Mutating a minibinder against a DUF2288 protein

The target is a DUF2288 domain-containing protein from Oxalobacteraceae: MNSTNNPPATLTDAYQAIHARLNGETARLQWHELLPHFASGAMVAVDASLDLIDVAVRISLDDTAAVSAWMGDGLVSKVSDALAAAWTETDPLLWSVIVKPWILVQPATQG

The starting binder is: MSRFERENEEYLRDRRRVAEIYLEAMGRGRLSEEERAELREIYERNPEIEEIILANALELGLEDPEELLRSPEGKEFLKRMRGFSQILNFLQ

Predicted complex (target, then binder):
């Protein structure tokens, strides 16, 4: 009987379903591949201290309280011209996930 | 226009349209057959929009997304969904 997939039945189930989808859509891309997204103004930087996918889920749910708190702490922000210029020089790898109309990016840890 | 920008415009149009369907139906308290059919078409091409509707209904303690039509908190969510730009206003 429990072999069937459960539809979301609680907020936790719905959260987990969105989390799984966004996690599967997360990619590691070099900065130059992401540059058109920055040029369109769609790019949001997520501090390394945060779980990128948790942030992505909250943005997709329009959780303005959580997102405004992160932005007030400087942990979530639009990618600045200064940061983009620095990344253009080094062409780093970034974790990225699309949460339309934005793309969220976070520096990837070098292995 | 890039593929990303085109896909964003389609997504934003669909997201706005779902919110509008719900908001217009609030006076009736239920979705019409035509509205249900349009929602199905939107959800087939943008399944993440259905996920957002369901997750918010569940967060409000509702058992059925159509109950958003009778929820003051649901109305506020749908208005934010229609407007979309609220989080970006915080980016200053």
């Amino acid at each position: 009987m429990n072999s069937t997939n459960n539809p979301p039945a609680t907020l936790t189930d719905a959260y987990q379903a969105i989390h799984a989808r966004l996690n599967g859509e997360t990619a590691r891309l070099q900065w130059h591949e992401l540059l058109p997204h920055f040029a369109s103004g769609a790019m949001v930087a997520v501090d390394a201290s945060l779980d990128l996918i948790d942030v992505a889920v909250r943005i997709s749910l329009d959780d303005t309280a959580a997102v405004s708190a992160w932005m007030g702490d400087g942990l979530v922000s639009k990618v600045s011209d200064a940061l983009a210029a620095a990344w253009t020089e080094t062409d780093p790898l970034l974790w990225s996930v699309i949460v339309k109309p934005w793309i969220l990016v976070q520096p990837a840890t070098q292995g | 226009m890039s593929r990303f920008e085109r896909e964003n415009e389609e997504y934003l149009r669909d997201r706005r349209r779902v919110a509008e369907i719900y908001l217009e139906a609030m006076g009736r308290g239920r979705l019409s057959e035509e509205e249900r059919a349009e929602l199905r078409e939107i959800y087939e091409r943008n399944p993440e929009i259905e996920e957002i509707i369901l997750a918010n209904a569940l967060e409000l303690g509702l058992e059925d997304p159509e109950e958003l039509l009778r929820s003051p908190e649901g109305k506020e969510f749908l208005k934010r969904m229609r407007g979309f730009s609220q989080i970006l206003n915080f980016l200053q």

None of these binders has been made or assayed, so every structure and binding outcome here is a prediction.

1. Q: The starting binder is our first template, the design to beat, and its loop residue L88 rests against target W102. Is L88P tolerated without loss of predicted affinity? A: Yes, affinity is about unchanged. Proline only grazes target T64 and S68, so leucine's contact with W102 seems dispensable.

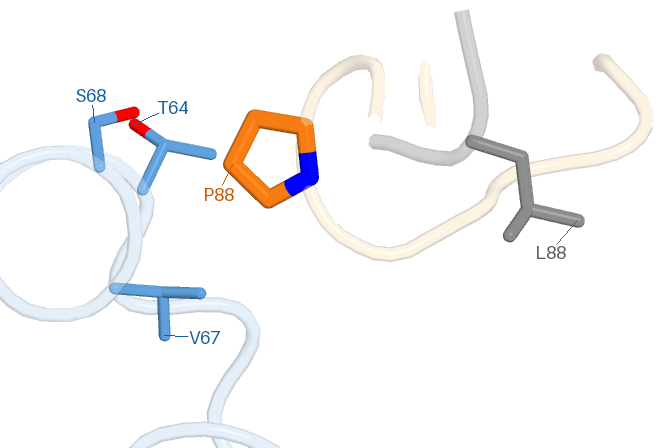
L88P near target T64, V67 and S68, with the old binder overlaid on the new pose, the old side chain gray, the new one orange and target residues blue. The close-ups each come from a single predicted structure, whose polar contacts are dashed; the text counts only contacts that most of the models share.

2. Q: Binder F4 touches target H37, A42 and I98, binder E48 forms a salt bridge with target K100, and binder I87 meets target I59, D62 and V67. Is the F4Q+E48D+I87K variant predicted to bind less well than the template? A: Yes, far less well, with no reliable bound arrangement. Making two hydrophobic contact residues polar is a plausible cause, though no mutation is isolated.

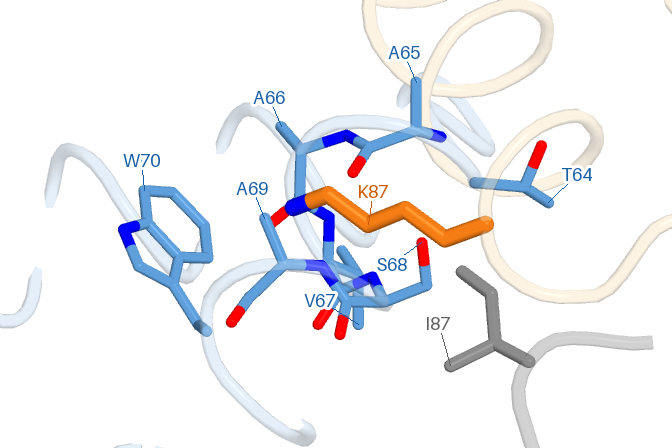
I87K overlaid on the template's pose, beside target residues T64 through W70.

3. Q: Binder E59 lies against target L11, and binder F90 against target T64, S68 and M71. Do we expect a worse binder after E59Y+F90K? A: Yes, a much worse one, whose position on the target is uncertain. Tyrosine may crowd its site, or lysine may be a poor partner for M71.

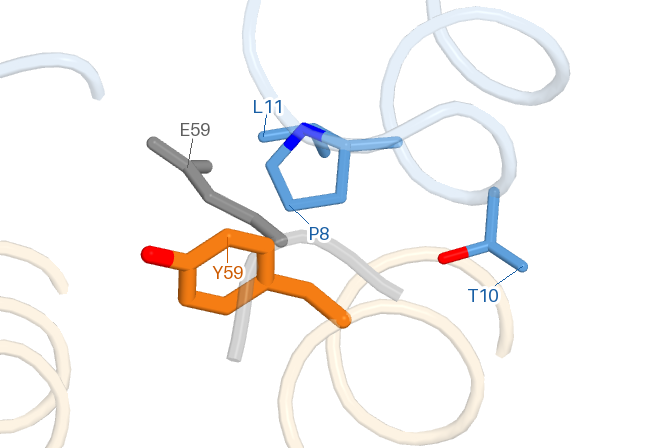
E59Y with target P8, T10 and L11.

4. Q: Binder E5 touches target S40, while E59 and F90 sit as just described. Is E5A+E59D+F90Y tolerated without loss of predicted affinity? A: No, the loss is large, and no convincing complex emerges. Positions 59 and 90 are again involved, so one may be sensitive even to conservative changes, but we cannot separate them from E5A.

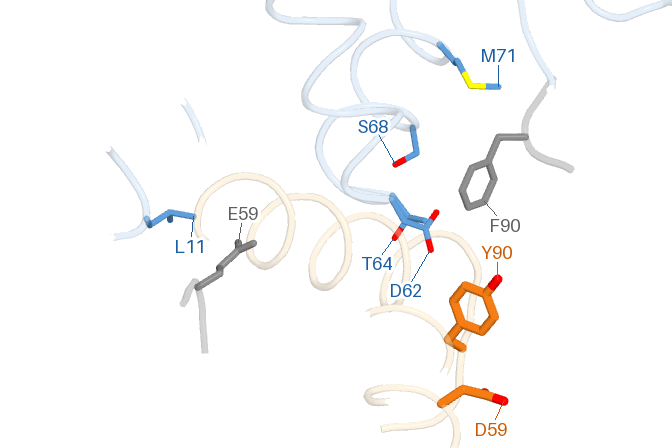
F90Y and E59D overlaid on the template's pose, with target L11, D62, T64, S68 and M71.

5. Q: Binder L58 covers target P8, A9 and T10, binder F84 touches target P101, and binder L91 meets target V44, M71, S77 and K78. Is L58E+F84R+L91R predicted to bind less well than the template? A: No, about as well, in a shifted pose. E58 hydrogen-bonds to the backbone of target D13 and A14, R84 has no lasting contact, and R91 sits near target K78. The hydrogen bonds may offset lost packing and the like charges near D13 and K78.

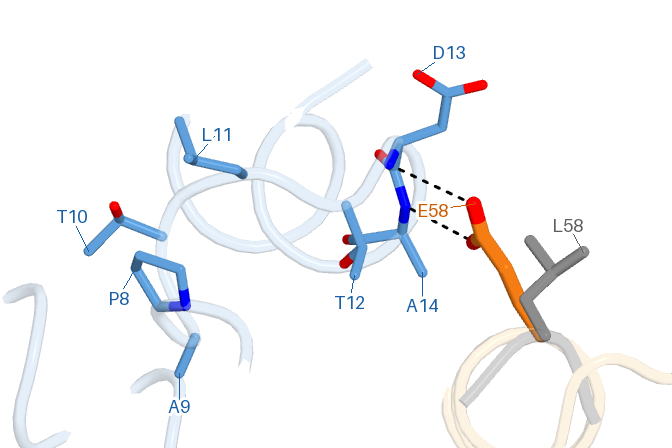
L58E beside target residues P8 through A14.

6. Q: Binder N8 touches target P101 and hydrogen-bonds to its backbone, binder L58 covers target P8 to T10, and binder L88 touches target W102. Do we expect a worse binder after N8R+L58E+L88E? A: No, it binds about the same. R8 keeps the hydrogen bond, E58 again finds the backbone of target D13 and A14, and E88 still touches W102. Preserving or replacing each contact probably explains the tolerance.

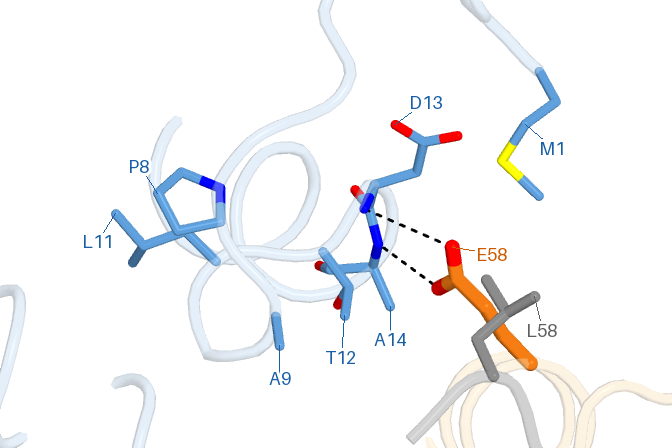
L58E with target P8, A9, L11, D13 and A14 among its surroundings.

7. Q: Binder E48, in the third helix, pairs with target K100. Is E48L tolerated without loss of predicted affinity? A: Yes, and affinity even improves greatly, making this the new template. Leucine settles against target I18 and R21, while binder R15 gains a hydrogen bond to the backbone of target S60. Burying leucine against isoleucine and the hydrocarbon stretch of arginine is probably worth more than the salt bridge, whose charges are costly to strip of water.

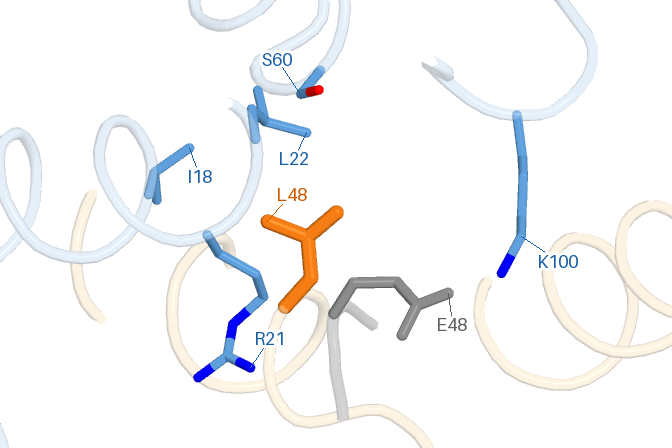
E48L with target I18, R21, L22, S60 and K100.

8. Q: Binder E5 now just brushes target S40. Is the E5N variant predicted to bind less well than the template? A: No, about as well. Asparagine makes no persistent contact, suggesting that the glutamate contributes little.

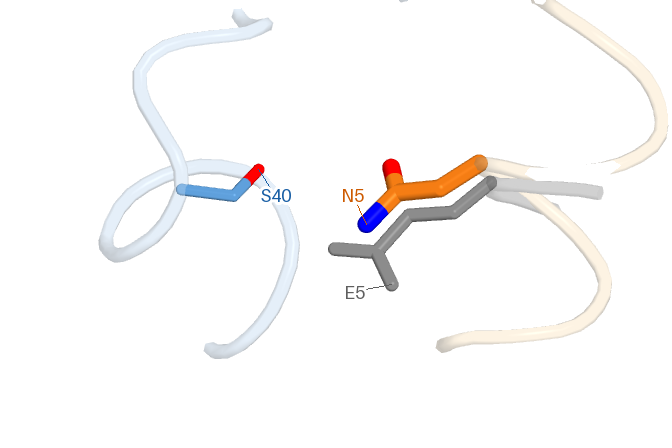
E5N and target S40.

9. Q: Binder N8 meets target K100 and P101, binder I87 nestles among target I59, D62, T64, V67 and W102, and binder N89 has no regular partner. Do we expect a worse binder after N8R+I87P+N89L? A: Yes, far worse, with no dependable pose. Since N8R was tolerated in variant 6, suspicion falls on the loop, where proline could remove packing and restrict the backbone. N89L is not ruled out.

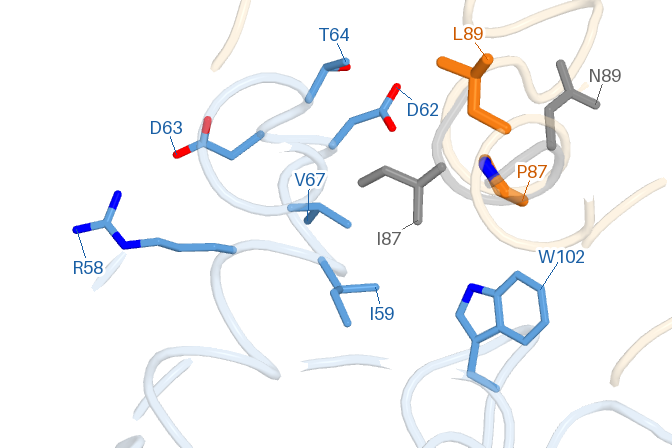
I87P and N89L with nearby target residues, including I59, D62, V67 and W102.

10. Q: In the binder's first helix, E5 grazes target S40, E7 grazes target K100, and L12 leans on target P101. Is E5M+E7D+L12I tolerated without loss of predicted affinity? A: No, affinity falls. All three keep their partners, so their contacts do not explain it. Farther away, binder I87 loses target I59 and binder F90 loses target S68.

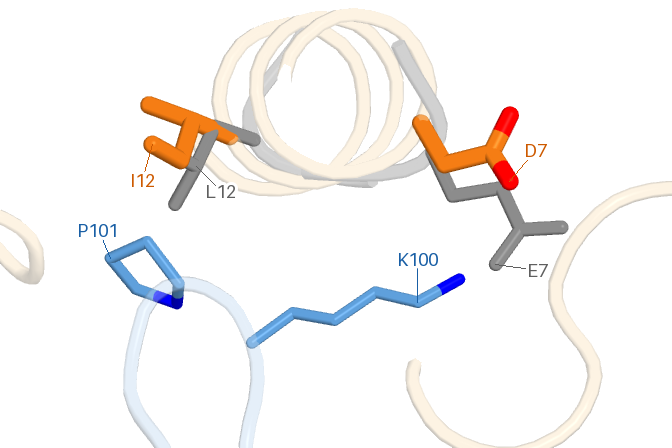
L12I and E7D with target K100 and P101.

11. Q: Binder N8 lies against target K100 and P101 and hydrogen-bonds to the P101 backbone. Is the N8W variant predicted to bind less well than the template? A: Yes, far less well. Tryptophan touches both residues but loses the hydrogen bond, and binder F4 loses target I98. Given that flexible arginine kept the bond in variant 6, the rigid ring seems a poor fit where a slender polar side chain works.

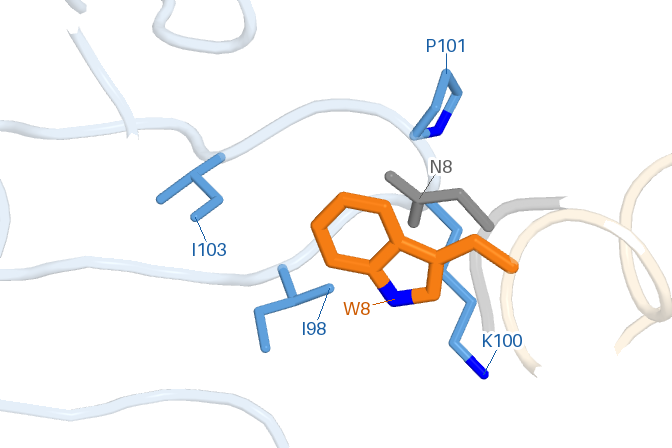
N8W with target I98, K100, P101 and I103.

12. Q: Binder R40 has no stable contact, binder L54 touches target P7 and P8, and binder L88 touches target P101 and W102. Do we expect a worse binder after R40N+L54Y+L88F? A: No, it binds better and becomes the template. N40 stays unengaged, Y54 keeps both prolines, and F88 reaches target V44, I59, V67, M71 and W102. Filling this hydrophobic pocket is an attractive explanation, although no variant isolates it.

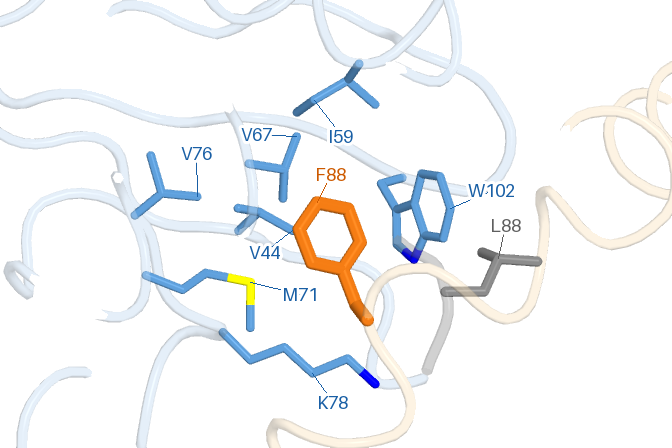
L88F among target V44, I59, V67, M71, V76, K78 and W102.

13. Q: Binder L12 touches target P101, and binder F77 skims target L61 and D62. Is L12I+F77T tolerated without loss of predicted affinity? A: Yes, with affinity essentially unchanged. I12 keeps P101, while T77 gives up contacts that were already faint. This hints that L12I was not the main problem in variant 10.

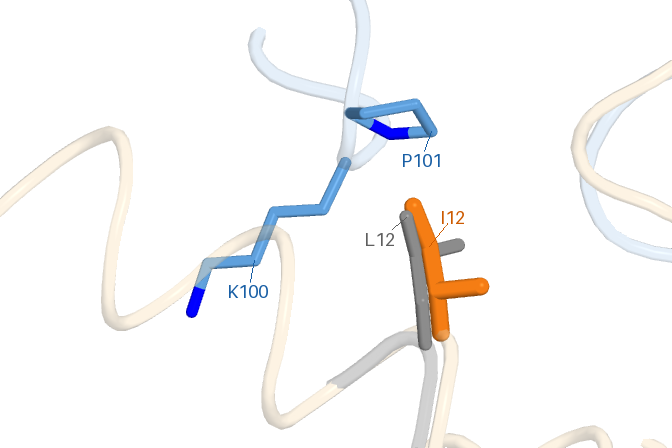
L12I with target K100 and P101.

14. Q: Binder E50 lightly touches target S3 and T4, binder N56 target L61, and binder F77 target L61 and D62. Is E50K+N56P+F77M predicted to bind less well than the template? A: Yes, far less well. None of the new residues holds a contact, and binder Y54 loses target P7 and P8. Proline lacks the backbone NH that a helix needs, so N56P may distort the third helix, though the other mutations could contribute.

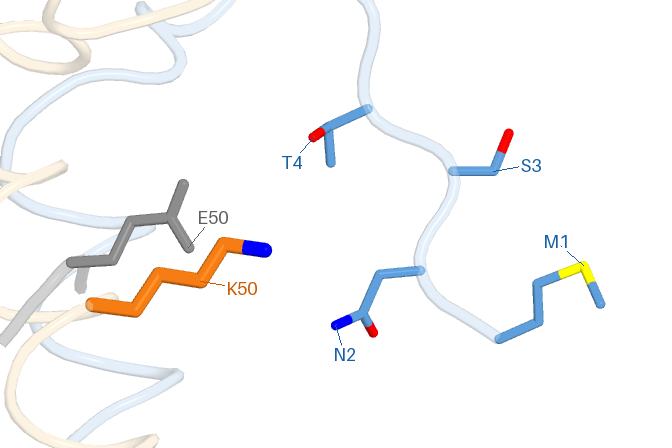
E50K with target M1, N2, S3 and T4.

15. Q: Binder F84 now lies against target I59, S60 and D62, and binder L91 against target M71. Do we expect a worse binder after F84E+L91R? A: No, it binds about the same, although neither new residue keeps a contact. As in variant 5, both positions accept charges, perhaps because loop side chains can turn toward water.

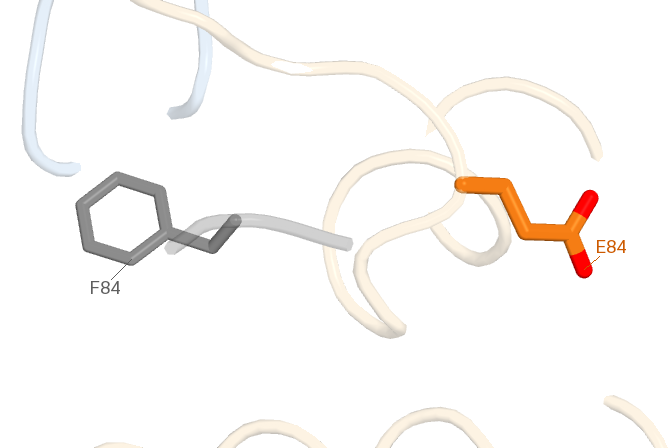
F84E with the old binder overlaid on the new pose and no target residue near enough to draw.

16. Q: Binder N40, in the second helix, makes no consistent contact. Is N40L tolerated without loss of predicted affinity? A: No, affinity drops. Leucine only brushes target S3, while binder F84 loses target I59 and D62 and binder F88 loses target V44. Other contacts form, so the cause is unclear and may be indirect.

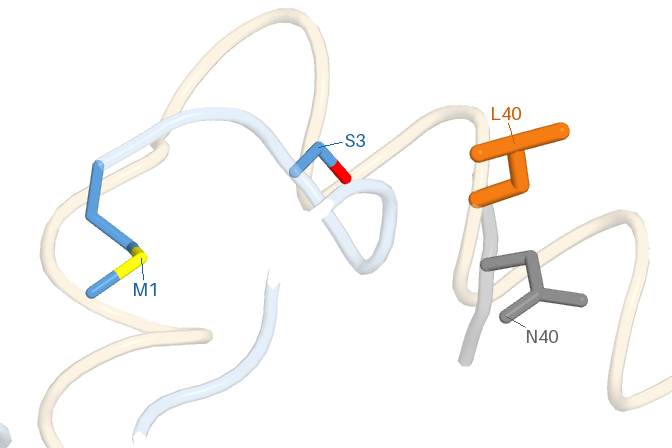
N40L with target M1 and S3.

17. Q: Binder N40 is unengaged, while binder E59 touches target L11 and forms a salt bridge with target R58. Is N40L+E59Y predicted to bind less well than the template? A: Yes, far less well, with no trustworthy placement. N40L alone did less harm, which implicates E59Y. Tyrosine cannot keep the salt bridge, and the aspartate in variant 4 suggests that side-chain length may matter too.

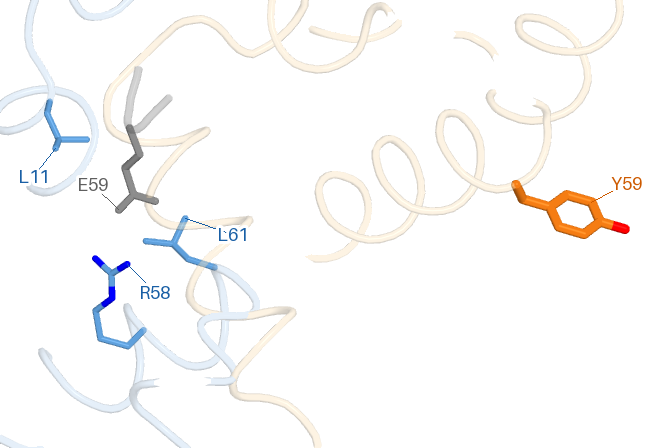
E59Y overlaid on the template's pose, with target L11, R58 and L61.

18. Q: Binder L58 touches target P8 and L11, and binder I87 touches target V67. Do we expect a worse binder after L58Y+I87M? A: No, it binds better and becomes the template. Y58 lies along target P8 to L11 and hydrogen-bonds to the backbone of P8 and A9, while M87 reaches target I59, D62, V67 and W102. Tyrosine combines packing with a polar tip, and methionine can flex into an uneven surface, so either or both may account for the gain.

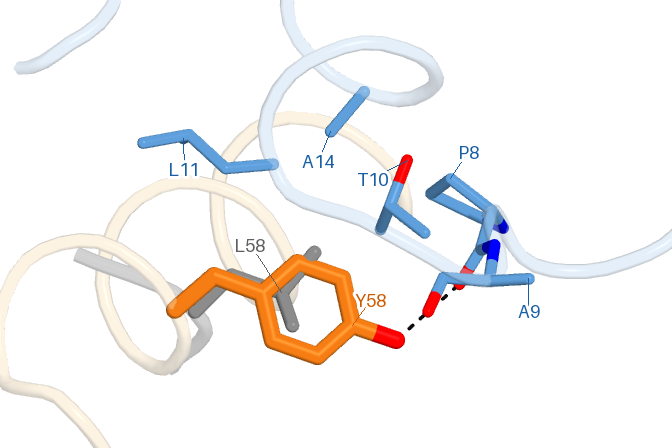
L58Y with target P8, A9, T10, L11 and A14.

Variant 18 is the best design overall and is predicted to bind far better than the start. It carries R40N+E48L+L54Y+L58Y+I87M+L88F, and its sequence is: MSRFERENEEYLRDRRRVAEIYLEAMGRGRLSEEERAELNEIYERNPLIEEIIYANAYELGLEDPEELLRSPEGKEFLKRMRGFSQMFNFLQ

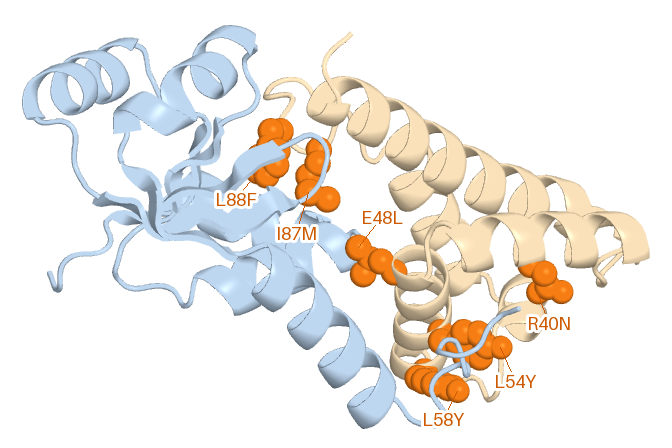
The final complex, with the target pale blue, the binder pale orange and side chains that differ from the start as orange spheres.

What does this target want from a binder? The predictions most clearly favor a hydrophobic residue, leucine, at binder position 48, against target I18 and R21. They also favor phenylalanine at 88 and methionine at 87 in the pocket around target I59, V67 and W102, and tyrosines at 54 and 58 along target P7 to L11, although these gains come in combinations. In the first helix, binder F4 covers target H37, I98 and I103, and position 8 suits a slender polar residue beside target P101. Binder R15, E51 and E59 supply salt bridges to target D62, R21 and R58, respectively, while positions 84 and 91 tolerate charge.

The predictions disfavor tryptophan at binder position 8, leucine at 40 and replacing the glutamate at 59. With less certainty, since these changes only occur alongside others, they also argue against proline at 56, lysine or proline at 87, and replacing the phenylalanine at 4 or 90.